User: DUF4160 domain-containing protein offers a site where acidic side chains lie among hydrophobic ones, across a helix, strands and a loop. How can a nanobody cover the greasy parts while satisfying the charges?

Target: MPTIRGFEKKKGFRFFFTSHDRGEEPHIHAEGSGGIMKVLLKDLSVEYSRGLTYSEERKILEIVERNRGFFIEEWRKFFKEK

Starting nanobody: QVQLQESGGGLVQAGGSLRLSCAASGNLSNINNTGWYRQAPGKEREFVAGIHRTGFTGYADSVKGRFTISRDNAKNTVYLQMNSLKPEDTAVYYCAVKIDRDGGGGGYETYWGQGTQVTVSS

A model of the two together, with the target as the first chain:
């Protein structure tokens, strides 16, 4: 079973990454409202989005941008990367 | 099946401004992201600014407050307004688009332009 690194909900969305993400470009998953989105941390581009309205996608992107440095730091700690 | 043409690069004095354009043509349905990236000699390509289909914009810390990305949907063109330019901004600037091939199911493809040179002299 993968280990999940989850973060406190923000605006009704749960942000996380898992041990299955090892070796990938640093990114964050966001889920809520029956949908999910994957955002790359280096350029805030979307790799995957399903089940979310444009308003929800925008909210997620704003949260990820605001917390970008924190999520990168947490990725590095979890995977023991530079 | 998608062509991107950057323009607006050139030589400018430090403190000056340039506006880059990225004109897209071809099969343009479902563009999710458009972004600007830059690469200086001997360095890795780095993110500069991006605009999402929702209108959300994001910037690298090194350009925040100086650069502005915008989009003109009628012209299928994305712009990068670069103000207060520094010699450190010297690079080839590339635009890229991510296109959603399967309605959000993870089949995104990335297309790149050929680049435009920006040179900022001190």
């Amino acid at each position: 079973m993968p280990t999940i690194r989850g973060f406190e909900k923000k605006k009704g969305f749960r942000f996380f990454f898992t041990s299955h993400d090892r070796g990938e470009e640093p990114h964050i998953h966001a889920e809520g409202s029956g949908g999910i989105m994957k955002v790359l941390l280096k350029d805030l581009s979307v790799e995957y989005s399903r089940g979310l309205t444009y308003s929800e996608e925008r909210k997620i992107l704003e949260i990820v941008e605001r917390n970008r440095g924190f999520f990168i730091e947490e990725w590095r700690k979890f995977f023991k990367e530079k | 099946q998608v062509q991107l043409q950057e323009s607006g690069g050139g030589l400018v004095q430090a403190g000056g401004s340039l506006r880059l354009s990225c004109a897209a043509s071809g099969n343009l349905s479902n563009i999710n992201n458009t972004g600007w990236y830059r690469q200086a000699p001997g360095k890795e390509r780095e993110f500069v600014a991006g605009i999402h289909r929702t209108g959300f914009t994001g910037y690298a810390d090194s350009v925040k407050g100086r650069f502005t990305i915008s989009r003109d949907n009628a012209k299928n063109t994305v712009y990068l307004q670069m103000n207060s330019l520094k010699p450190e901004d010297t690079a080839v600037y590339y635009c890229a688009v991510k296109i959603d091939r399967d309605g959000g199911g993870g089949g995104y493809e990335t297309y790149w332009g050929q680049g435009t040179q920006v040179t900022v002299s001190s």

Reply: It needs both close-fitting nonpolar surface and polar partners. Initially, its CDR2 faces the target's helix, while CDR1, CDR3 and the framework meet the stretch from D43 to E47. Numbering is sequential along each chain, not an antibody scheme. Every structure and binding outcome here is computed rather than measured.

User: What does G104N do in CDR3?

Reply: Computed binding hardly changes. Glycine grazes the target's Y48 and S49, and asparagine only S49. The binder's G105 gains a backbone hydrogen bond with S49, but the starting design remains the current lead.

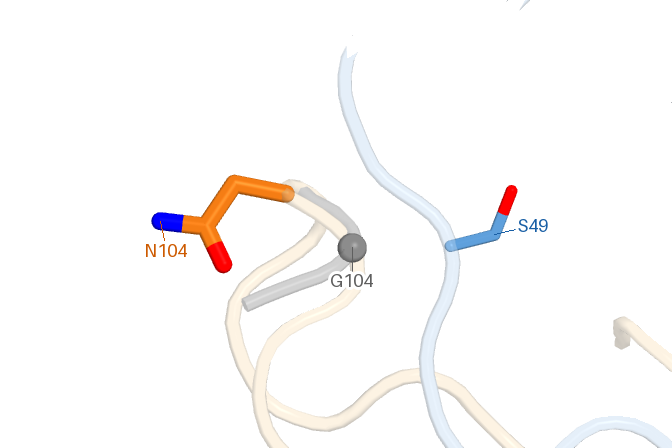
G104N beside target S49, with the old side chain gray, the new one orange and target residues blue. Only one of the repeated predictions is pictured each time, with dashes for its possible hydrogen bonds; the text follows the consensus of the predictions, so the two can differ.

User: And T57Y in CDR2?

Reply: The predicted effect is negative. Both side chains merely brush the target's E65. Elsewhere, binder H52 loses contact with target E57, and binder K98 switches its salt bridge from E47 to D43, so the cost may be indirect.

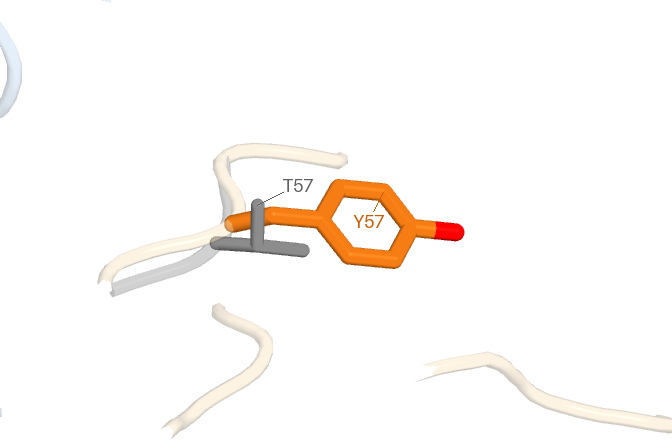
T57Y, with no target residue near enough to draw.

User: What about G55Y, nearby?

Reply: Predicted binding stays level. Like glycine, tyrosine only skims the target's R58, so the ring adds little to the interface.

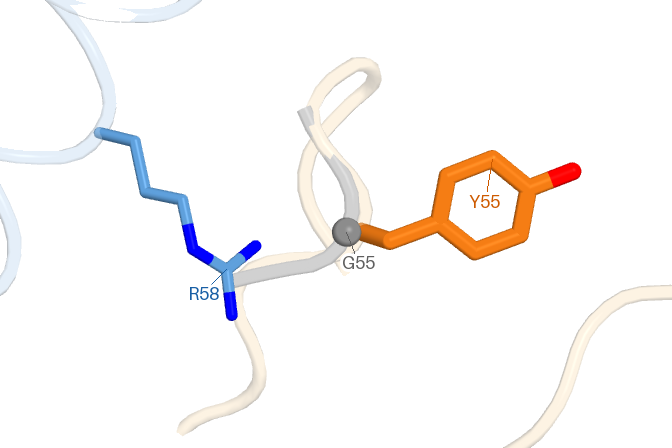
G55Y and target R58.

User: How does F56M fare?

Reply: It is predicted to destabilize the complex. Phenylalanine lies against the target's L44, L61, E62 and E65, while methionine keeps only L61 and E62. A broad ring probably covers this patch better than a flexible chain.

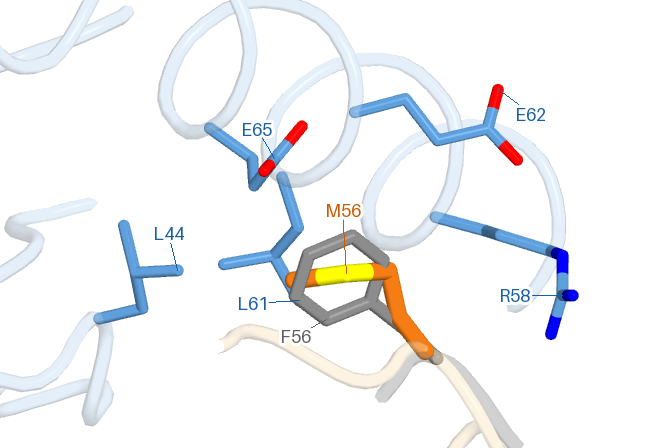
F56M with target L44, R58, L61, E62 and E65.

User: And F56H?

Reply: Computed binding goes down. Histidine retains the target's L61, E62 and E65, and hydrogen-bonds to E65, but loses L44. That bond apparently cannot replace a larger nonpolar face, so F56 stays.

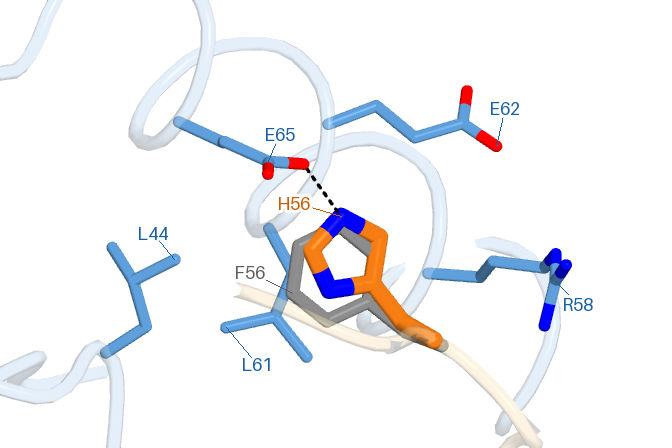
F56H with target L44, R58, L61, E62 and E65.

User: What happens with H52L, also in CDR2?

Reply: This variant is predicted to bind far worse. Histidine nestles against the target's V46, E57 and L61, whereas the leucine variant has no reliable placement. A flat, polar ring may suit this mixed surface, though that is an inference.

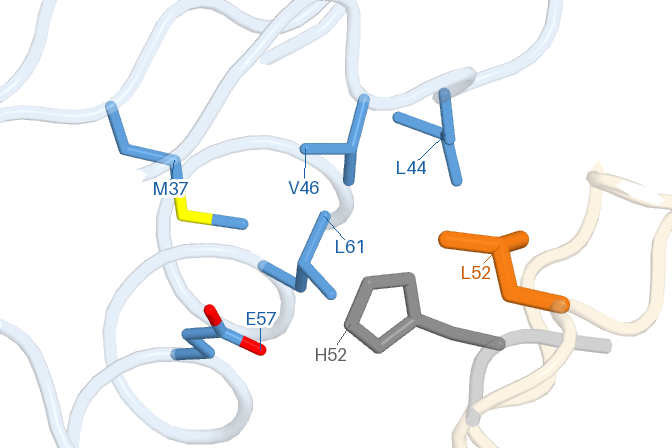
H52L with target M37, L44, V46, E57 and L61.

User: Suppose T54Y is combined with G103E in CDR3?

Reply: The predicted effect is strongly negative. Threonine touches the target's Y54 and hydrogen-bonds through its backbone to target R58, while glycine has no lasting contact. The variant's binding position is uncertain, and neither edit can be blamed individually.

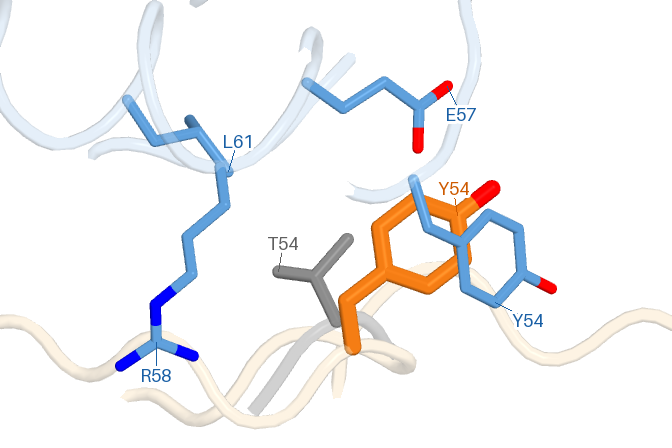
T54Y, overlaid on the earlier design's pose, with target Y54, E57, R58 and L61.

User: And T54L alone?

Reply: Computed binding falls sharply, again without a trustworthy pose. Threonine's snug position by the target's Y54 and R58 may leave no room for a larger side chain, which would also fit the tyrosine variant.

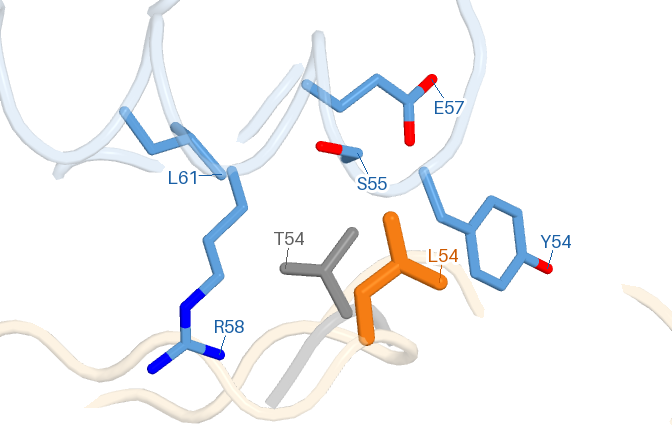
T54L, overlaid on the earlier design's pose, with target Y54, S55, E57, R58 and L61.

User: Back in CDR3, what does G105M do?

Reply: It leaves expected affinity about the same. Glycine and methionine both just graze the target's Y48, so the added nonpolar chain seems to find little to cover.

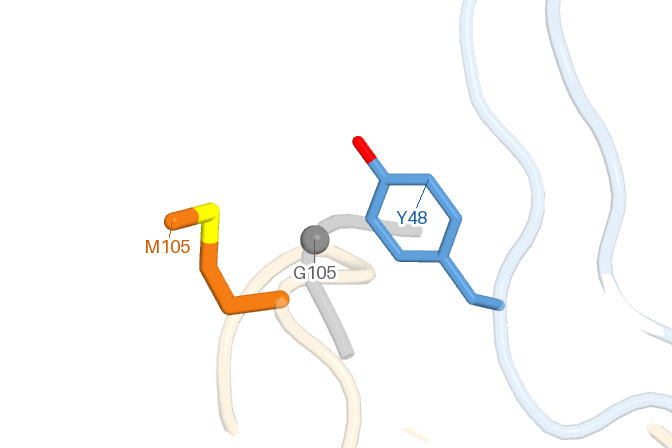
G105M and target Y48.

User: And G106Y, next door?

Reply: It is expected to reduce affinity. Glycine lightly touches the target's E47 and Y48. Tyrosine rests firmly against Y48, but binder K98 trades its E47 salt bridge for D43, a shift that may outweigh the gain.

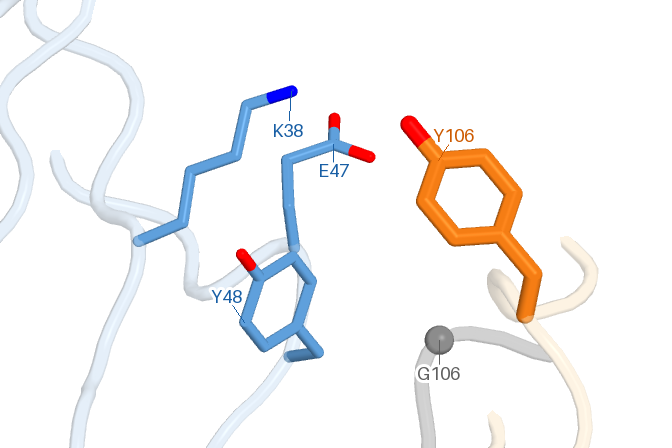
G106Y with target K38, E47 and Y48.

User: What about G58W in CDR2?

Reply: It is predicted to stabilize the complex and becomes the current lead. Glycine scarcely reaches the target's L44 and E65. Tryptophan lies against D43 and L44 and hydrogen-bonds to the D43 backbone, plausibly filling a gap with a ring that also carries a donor. Binder Y108 additionally gains hydrogen bonds to the target backbone at E47 and S49.

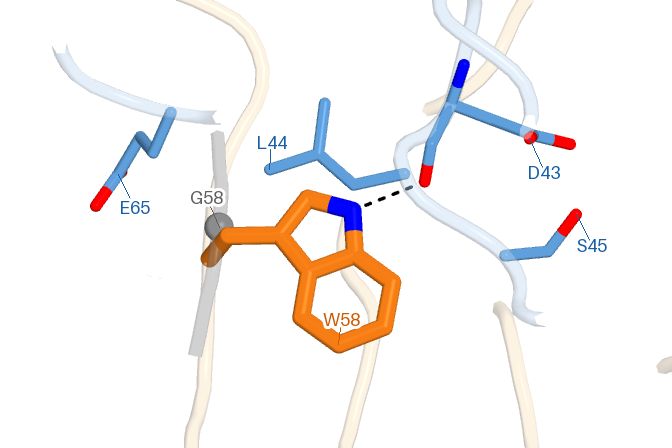
G58W with target D43, L44, S45 and E65.

User: With W58 in place, how does R53L do?

Reply: The predicted effect is neutral, so R53 stays. Leucine keeps arginine's contact with the target's Y54 but loses the salt bridge to E57. Binder N32 and H52 now hydrogen-bond to E57, perhaps compensating.

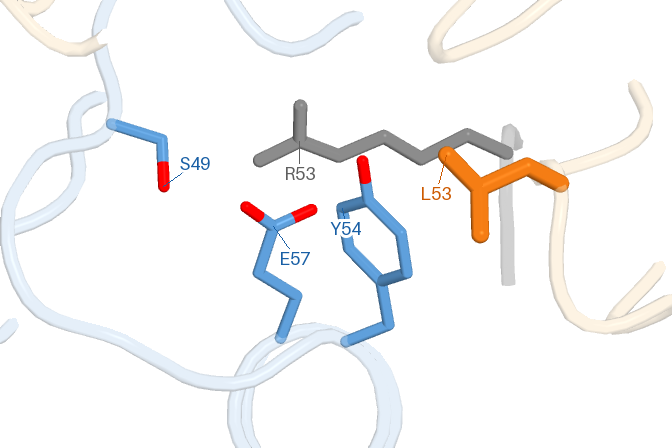
R53L with target S49, Y54 and E57.

User: And F56P?

Reply: It is expected to reduce affinity greatly. Phenylalanine's contacts with the target's L61, E62 and E65 give way to proline touching R58, and binder R53 loses target Y54. Proline lacks the broad face and may also distort CDR2.

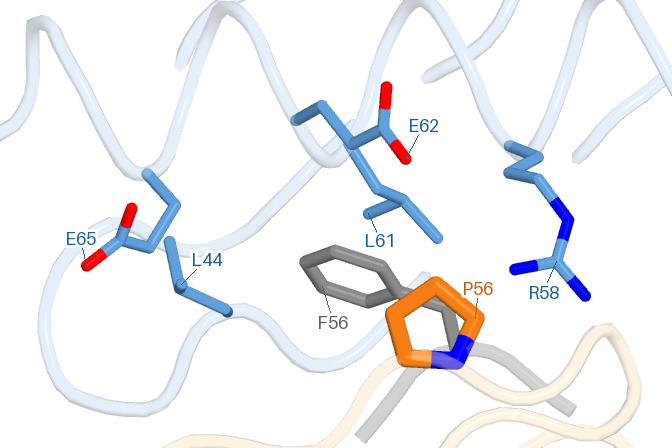
F56P with target L44, R58, L61, E62 and E65.

User: What does Y108S do in CDR3?

Reply: Computed binding goes up, making this the current lead. Tyrosine spans the target's V46, E47 and Y48, with hydrogen bonds to the E47 and S49 backbone. Serine touches and hydrogen-bonds to E47 alone, while binder N32 gains a bond to the V46 backbone. Less bulk may ease the fit, but the contacts do not clearly explain the gain.

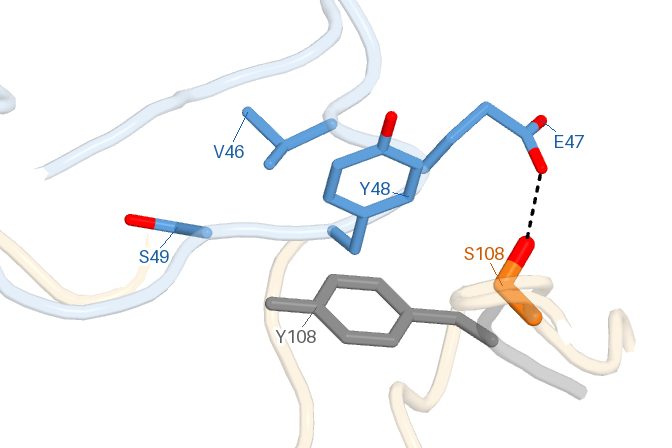
Y108S with target V46, E47, Y48 and S49.

User: What about N32Y in CDR1 together with G106Y?

Reply: The pair is predicted to bind better, and both edits enter the current lead. Asparagine touches the target's V46 and bonds to its backbone; Y32 stretches over V46, Y48 and S49, bonding to the S49 backbone instead. Position 106 goes from grazing target Y48 to lying against R50, and binder S108 now pairs with the E47 backbone. Neither edit earns sole credit, and G106Y alone lowers computed binding in the starting design, so context seems to matter.

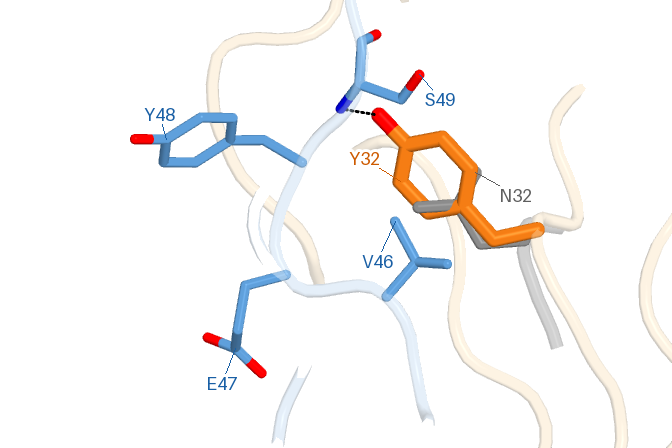
N32Y with target V46, E47, Y48 and S49.

User: And R53K?

Reply: Predicted binding is essentially unchanged, so arginine is kept. Lysine preserves both the contact with the target's Y54 and the salt bridge to E57, as suits another long, positive side chain.

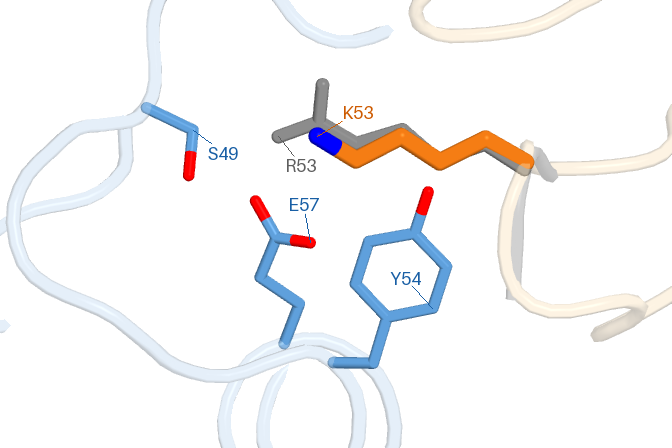
R53K with target S49, Y54 and E57.

User: Which design is best overall?

Reply: The one carrying N32Y, G58W, G106Y and Y108S. It is predicted to bind far better than the start, with a confidently modelled interface.

Final nanobody: QVQLQESGGGLVQAGGSLRLSCAASGNLSNIYNTGWYRQAPGKEREFVAGIHRTGFTWYADSVKGRFTISRDNAKNTVYLQMNSLKPEDTAVYYCAVKIDRDGGGYGSETYWGQGTQVTVSS

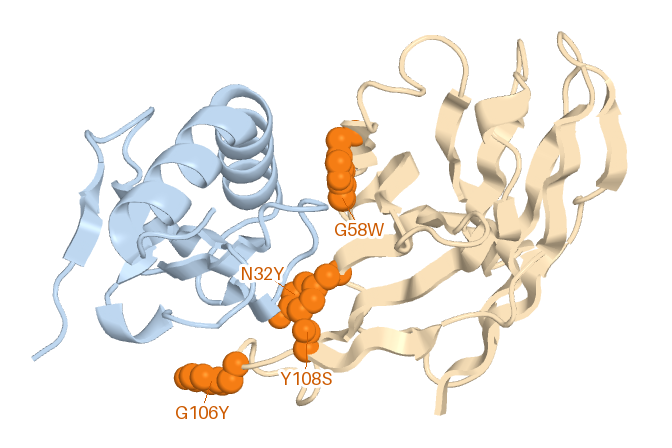
The final complex, with the target pale blue, the binder pale orange and side chains that differ from the start as orange spheres.

User: So what does this target want from a binder?

Reply: Against its helix, the predictions favor histidine at binder position 52, a compact threonine at 54 and phenylalanine's broad nonpolar ring at 56. Position 53 accepts arginine, lysine or leucine, so its charge appears optional.

At the target's D43 and L44, they favor tryptophan at 58, alongside framework Y37 and F47. Along the target's S45 to R50, they favor a small serine at 108 and, as a pair, tyrosines at 32 and 106. Binder N33 and K98 supply polar contacts there, though neither is varied.

The predictions argue against leucine at 52, bulk at 54, replacing F56 and tyrosine at 57, while larger side chains at the peripheral positions 55, 104 and 105 bring no computed gain.